The target is a Rieske domain-containing protein from Rubrobacteraceae.

Target sequence: MSEQSWVEVCAENDVPHLEGRRVVINGFYVAVFNTEEGFFATGEVCPHMGGPLSDGDVAATTVSCPLHARKIELKTGVVHNDDLSRVLTFPVKVEEGKVLVDARILYTQPEVEEDDDEQDAVA

Starting minibinder sequence: PRAYRDRLIRLGVSEADIDDAMERDTEEGFAELVEKFTPEQRRWFEGQFQGNIEAFANIMRYEAERARQ

Here is the predicted structure of the unmutated complex.
Amino acid sequence: MSEQSWVEVCAENDVPHLEGRRVVINGFYVAVFNTEEGFFATGEVCPHMGGPLSDGDVAATTVSCPLHARKIELKTGVVHNDDLSRVLTFPVKVEEGKVLVDARILYTQPEVEEDDDEQDAVA
Amino acid sequence: PRAYRDRLIRLGVSEADIDDAMERDTEEGFAELVEKFTPEQRRWFEGQFQGNIEAFANIMRYEAERARQ
């Protein structure tokens, strides 16, 4: 039944243009980016060697990992020159000045620290 | 400034064990730390890092280095 699970993660103005911010969804860190083509969201950990993508340099629709400058395409999560490496991506929308992320994939994991309002909705 | 360290502590990982792994600063030391994880801590580790010890070690080093700036 729950095809989408939109979670408000921050205000639109919390993420300046061409910057990333780390947010928490269901106890997991996710990176949110404000780009020239709108907002994108990925897992926080670079699949190459583990750099925090929210600290990376944003250009166009890519982010460069701060550890080794690997470029990740934000639309797909694919690492440049390594089509076998991919970071999770999440649908994002902005409504009424709020950034919402479709976090359904994260709710298949046990909750680690946050309240789980999803249980109340399923009952 | 040390989000991943703080997350581990909130999950109940021993501060001393984290600091020992950081001081040893080897992939093996971080693997030994992960081997001590409870099931809940392991589930978080798998979700956040997909089991990648090297990525875990690298992000912990990165945070510590940034915190010294």

Every structure and effect on binding described here is a computed prediction, not a measurement.

## Variant 1: R43Q and F49R

After R43Q and F49R, how well does the binder bind?

Result: Far less well, the prediction says, so the starting sequence remains the working design. In binder helix 4, Arg43 only grazes target Phe28, while Phe49 rests against target Val45. The variant has no reliable pose. A charge beside valine may be costly, but the edits are not tested separately.

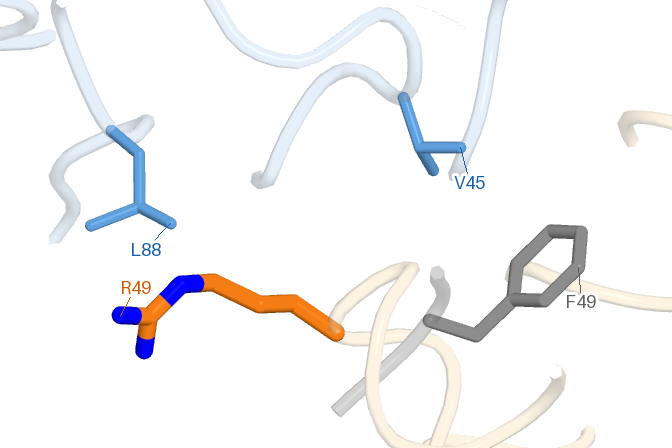
F49R laid onto the earlier pose near target Val45 and Leu88, with the old side chain gray, the new one orange and target residues blue. Throughout, dashed lines are the polar contacts of just the one model drawn; the description keeps to bonds found in a majority of the models.

## Variant 2: Y4I

Consider Y4I. Does it raise, lower or preserve binding?

Result: It roughly preserves predicted binding and is not adopted. In binder helix 1, Tyr4 lies against target Tyr29 and Glu44; isoleucine reaches only Tyr29. New hydrogen bonds from the backbone of binder Arg2 to target Arg22 and Tyr29 may compensate.

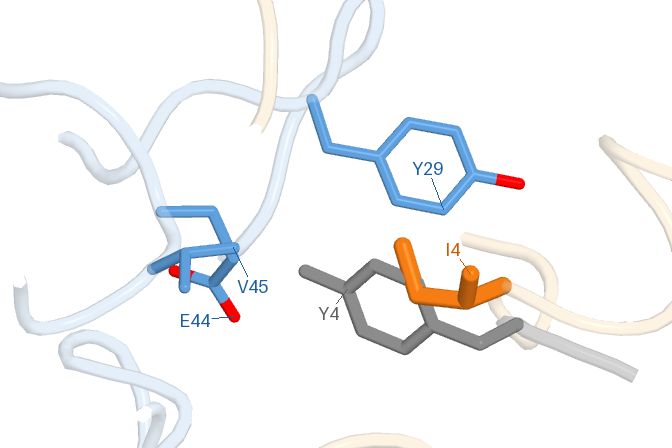
Y4I beside target Tyr29, Glu44 and Val45.

## Variant 3: A55K

Does the A55K variant gain or lose affinity?

Result: It gains a great deal of predicted affinity and becomes the working design. In binder helix 5, Ala55 scarcely reaches target Val45, Met49 and Gly50. Lysine lies against all three and Pro47, and hydrogen-bonds to the Pro47 backbone. Its long carbon chain probably fills space along this loop while delivering a donor at the tip.

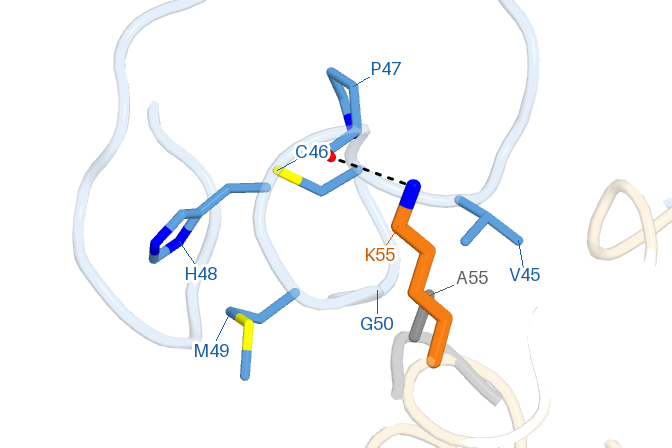
A55K along the target loop from Val45 to Gly50.

## Variant 4: N58L and E63D

True or false: N58L with E63D strengthens binding?

Result: False; modelled binding gets much weaker, and no dependable pose emerges. In helix 5, binder Asn58 hydrogen-bonds to the backbone of target Met49, and binder Glu63 forms a salt bridge with target Arg22. Leucine's side chain cannot hydrogen-bond and aspartate has less reach, so either edit could be responsible.

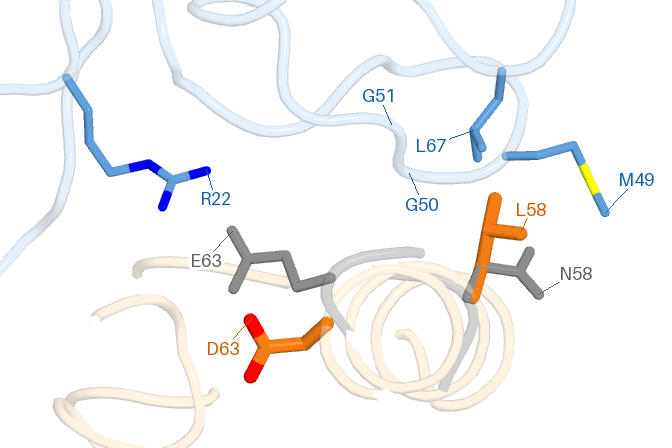
N58L and E63D laid onto the earlier pose near target Arg22, Met49 and Gly50.

## Variant 5: Q48N

Will Q48N let the binder engage the target more strongly?

Result: No, predicted engagement is far weaker. Gln48, in binder helix 4, touches target Tyr29 and hydrogen-bonds to its backbone. Asparagine keeps both contacts and adds a bond to target Gly27, but binder Ala3, Tyr4 and Trp44 lose contacts. The shorter side chain may pull the surrounding interface out of register.

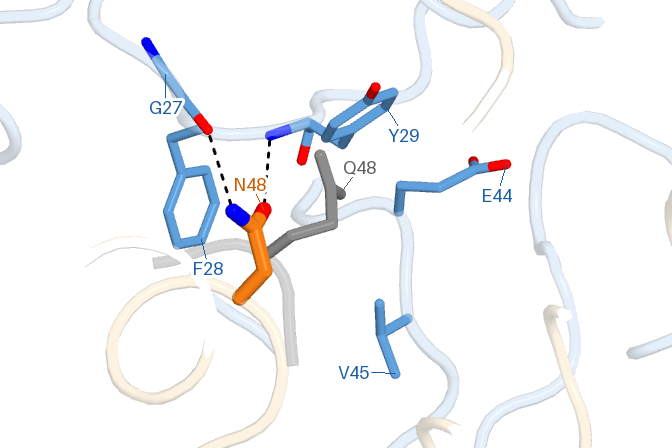
Q48N beside target Gly27, Phe28 and Tyr29.

## Variant 6: K55Y and Y62L

How well does the binder bind after K55Y and Y62L?

Result: It is expected to bind far less well and cannot be placed with confidence. Binder Lys55 follows the target loop around Pro47, while binder Tyr62 sits against target Pro52, Pro66 and Leu67 and hydrogen-bonds to Asp55. Both helix 5 edits replace a hydrogen-bonding side chain with a different shape; their effects cannot be separated.

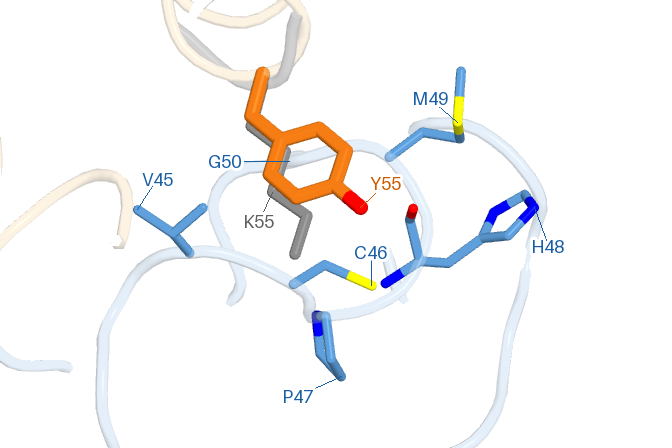
K55Y laid onto the earlier pose near target Val45, Pro47 and Met49.

## Variant 7: R7F

Consider R7F. Does binding rise, fall or hold?

Result: Predicted binding falls sharply. Binder Arg7 leans on target Tyr29 from helix 1, and with phenylalanine the pose becomes uncertain. A rigid, nonpolar ring may fit here less readily than a flexible, polar chain.

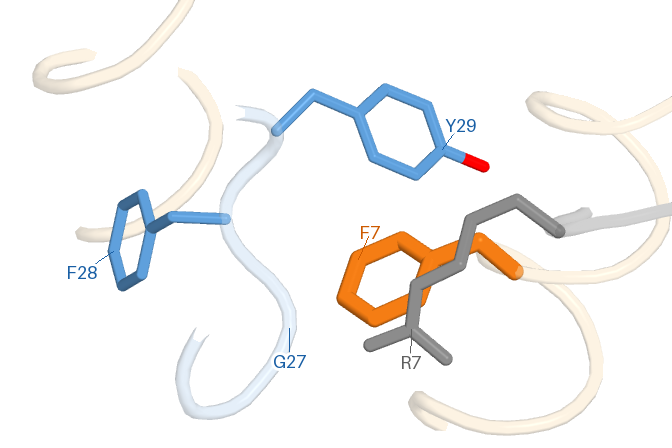
R7F near target Gly27, Phe28 and Tyr29.

## Variant 8: Q48W

Compared with the working design, does Q48W gain or lose affinity?

Result: It loses heavily in computed affinity, leaving no trustworthy pose. Tryptophan is probably too bulky to sit where binder Gln48 reaches the backbone of target Tyr29.

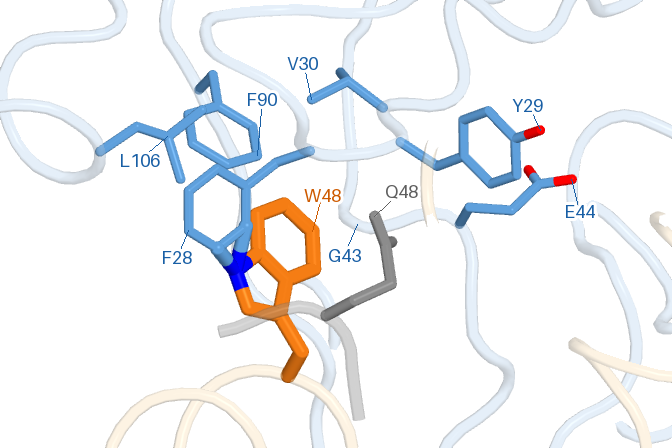
Q48W among target Phe28, Tyr29, Glu44 and Phe90.

## Variant 9: W44I

True or false: W44I strengthens binding?

Result: False; predicted binding is much weaker. In binder helix 4, Trp44 hydrogen-bonds to the backbone of target Gly27 and presses against Phe28. Isoleucine merely touches Gly27, and binder Arg2 and Tyr4 also lose contacts. The broad ring and its NH donor probably help seat the binder.

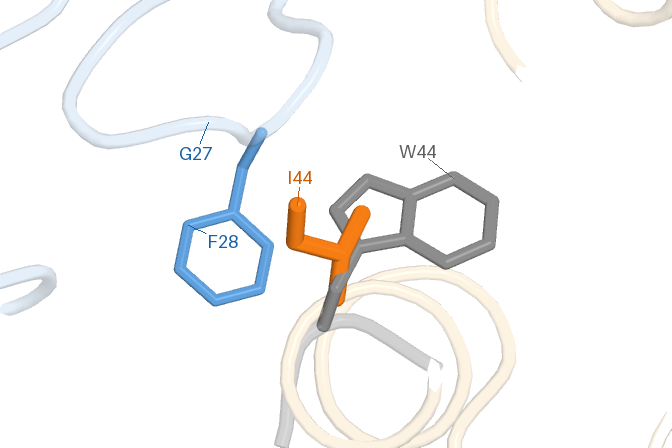
W44I beside target Gly27 and Phe28.

## Variant 10: Q48E

Will Q48E give the binder a stronger hold?

Result: No, the modelled hold is weaker. Glutamate keeps the hydrogen bond to the backbone of target Tyr29 but rests against Phe28 instead of Tyr29, and binder Arg2 loses its backbone bonds. Though similar in shape to glutamine, it is charged and lacks the amide donor, which may suit this site less well.

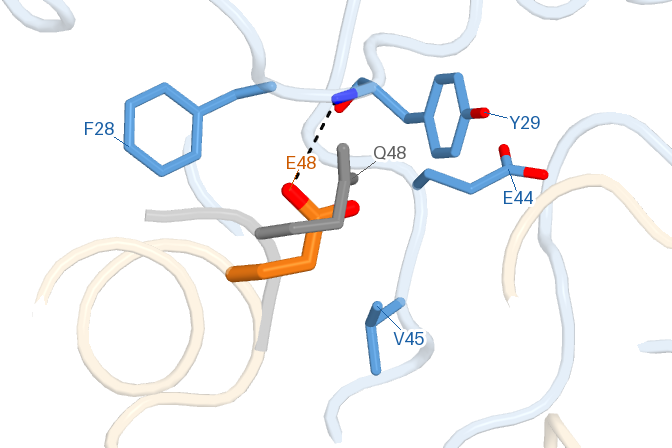
Q48E near target Phe28, Tyr29 and Glu44.

## Variant 11: A3L

After A3L, how well does the binder bind?

Result: Far less well, by prediction. Ala3, in the binder's opening loop, hydrogen-bonds through its backbone to target Tyr29. Leucine could make the same bond, and without a reliable pose the contacts do not explain the loss.

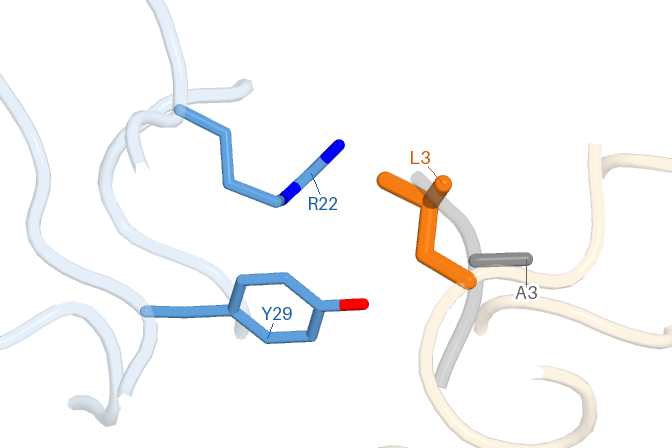
A3L near target Arg22 and Tyr29.

## Variant 12: Y4F

Consider Y4F. Does it raise, lower or preserve binding?

Result: It raises predicted binding and joins the working design. Like tyrosine, binder Phe4 nestles against target Arg22, Tyr29 and Glu44, and binder Gln48 now touches target Phe28 too. The ring seems sufficient, and dropping the hydroxyl may reduce the cost of shedding water.

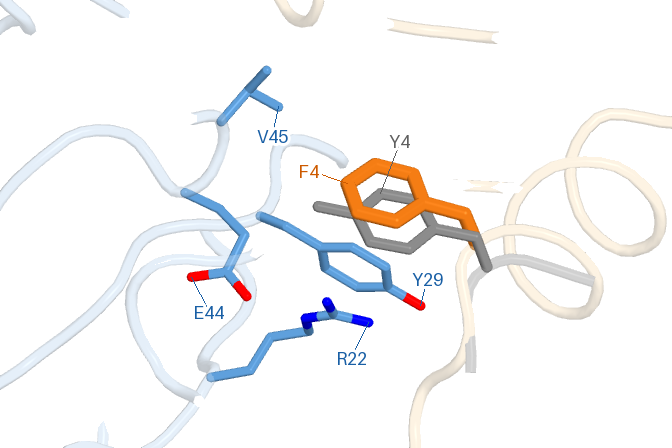
Y4F among target Arg22, Tyr29 and Glu44.

## Variant 13: Y62W

Does the Y62W variant gain or lose affinity?

Result: It loses predicted affinity. Like binder Tyr62, tryptophan meets target Pro52, Pro66 and Leu67 and hydrogen-bonds to Asp55. The contacts therefore leave the preference for tyrosine unexplained.

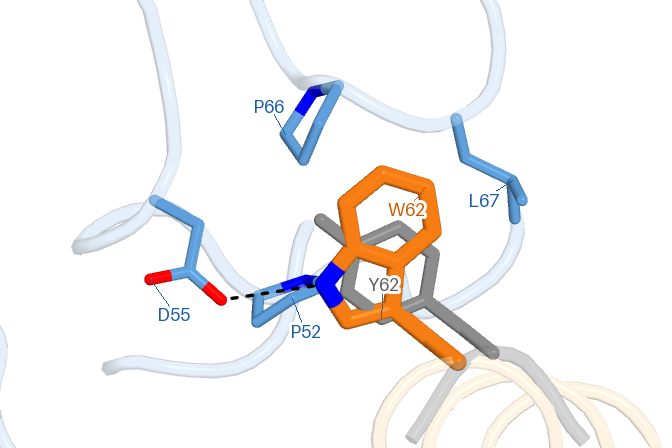
Y62W beside target Pro52, Asp55, Pro66 and Leu67.

## Variant 14: R7Q and I59M

True or false: R7Q with I59M strengthens binding?

Result: True, computed binding improves, and both edits are carried forward. At binder position 7, glutamine stays against target Tyr29 but releases Gly27, while binder Arg10 gains a hydrogen bond to that tyrosine. In helix 5, binder Met59 keeps target Pro52 and trades Gly50 for Val45. Flexible methionine may span these nonpolar residues better, though neither edit can be credited alone.

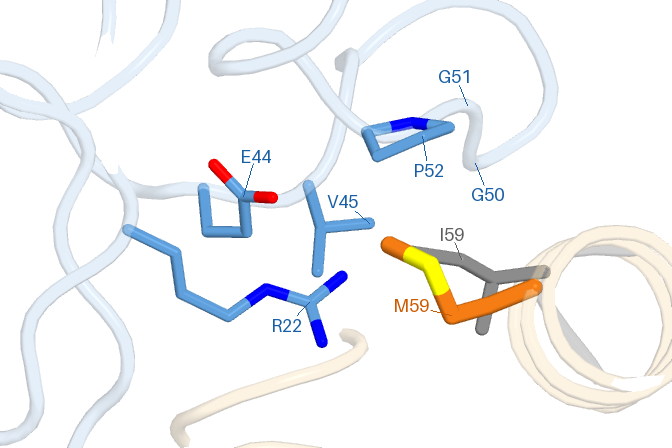
I59M near target Val45, Gly50 and Pro52.

## Variant 15: A3L and K55L

Will A3L with K55L let the binder engage more strongly?

Result: No, it is predicted to engage far less strongly. Binder Leu3 keeps its backbone bond and adds contact with target Arg22 and Tyr29, but binder Arg2 and Arg10 lose contacts with those residues. Binder Leu55 retains lysine's neighbours without the hydrogen bond to target Pro47. Either change may contribute, although A3L has already fared badly alone.

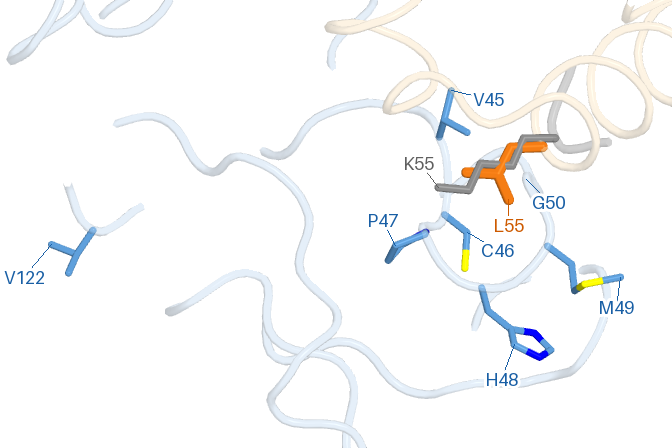
K55L beside target Val45, Pro47, Met49 and Gly50.

## Variant 16: R2Y and E63R

How well does the binder bind after R2Y and E63R?

Result: Expected binding is far poorer, with no convincing pose. Binder Arg2, in the opening loop, touches and hydrogen-bonds to target Arg22, which also pairs with binder Glu63. E63R would replace that attraction with repulsion, and R2Y may disturb the same site. Their shares of the loss are unknown.

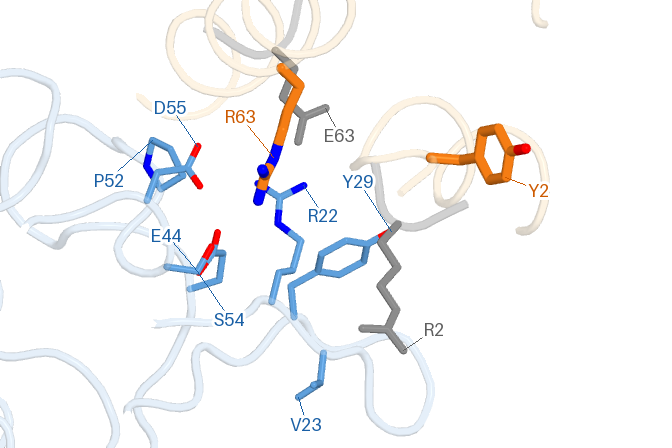
R2Y and E63R laid onto the earlier pose near target Arg22, Tyr29 and Asp55.

## Variant 17: R2G

Consider R2G. Does binding rise, fall or hold?

Result: Modelled binding falls steeply. Binder Arg2 holds target Arg22 through both backbone and side chain, whereas glycine makes no lasting target contact. Removing the side chain probably also loosens the loop.

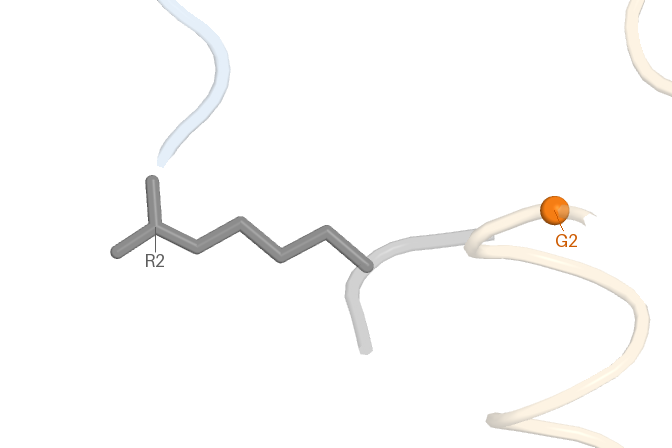
R2G with the old binder laid onto the new pose and no target residue close enough to draw.

## Variant 18: R10V

Does R10V gain or lose affinity relative to the working design?

Result: It loses computed affinity. Binder Arg10 reaches from helix 1 to hydrogen-bond with target Tyr29. Valine makes no persistent contact, probably being too short, and binder Arg2 loses part of its hold on target Arg22.

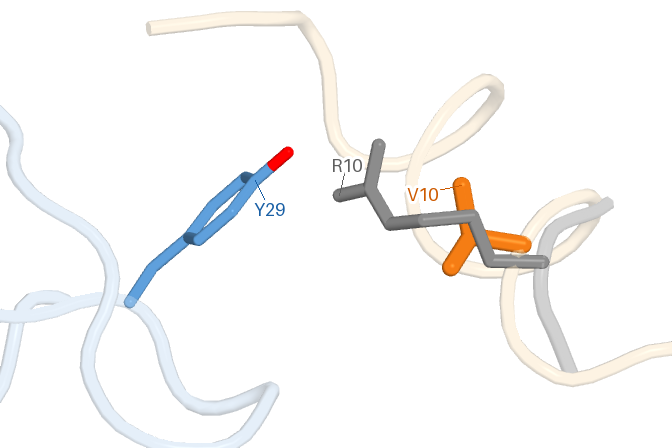
R10V near target Tyr29.

## Variant 19: Q48M

True or false: Q48M strengthens binding?

Result: False; predicted binding gets much weaker. Methionine still touches target Phe28 and Tyr29 but loses Val45 and the hydrogen bond to the Tyr29 backbone. Binder Arg10 also loses its bond. Taken with the other edits at position 48, this suggests that glutamine's length and neutral amide both matter.

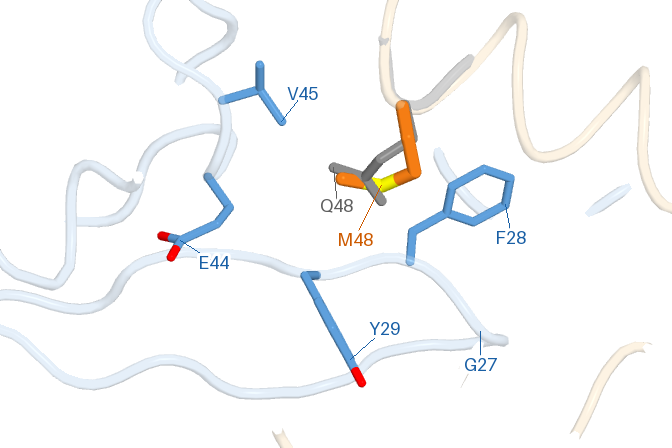
Q48M beside target Phe28, Tyr29 and Val45.

## What this target wants

The best design carries Y4F, R7Q, A55K and I59M, and is predicted to bind far better than the start, with a confidently modelled interface.

Final sequence: PRAFRDQLIRLGVSEADIDDAMERDTEEGFAELVEKFTPEQRRWFEGQFQGNIEKFANMMRYEAERARQ

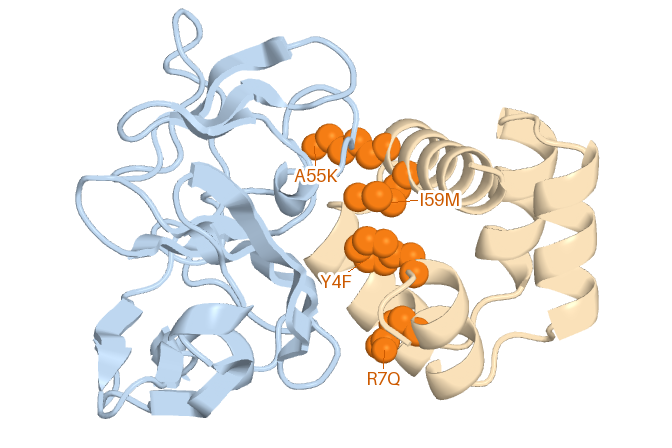
The final complex, with the target pale blue, the binder pale orange and side chains that differ from the start as orange spheres.

Around target Arg22 and Gly27 to Tyr29, the predictions favor a binder that combines backbone hydrogen bonds with aromatic contact. They prefer glutamine at binder position 48 to every replacement tried, along with tryptophan at 44, long arginines at 2 and 10, a small alanine at 3 and phenylalanine at 4.

Along the target loop from Val45 to Pro52, they favor a long side chain ending in a donor at binder position 55, where lysine gives the largest gain. Binder Met59 is favored together with Gln7, and binder Tyr62 suits the patch formed by target Pro52, Asp55, Pro66 and Leu67. Binder Phe49, Asn58 and Glu63 supply nonpolar contact, a hydrogen bond and a salt bridge respectively, and look worth keeping, though each is changed only in a paired edit.

The predictions argue against extra bulk at binder positions 3, 48 and 62, phenylalanine at 7, and shorter or nonpolar replacements for the hydrogen-bonding side chains at 2, 10, 44 and 48.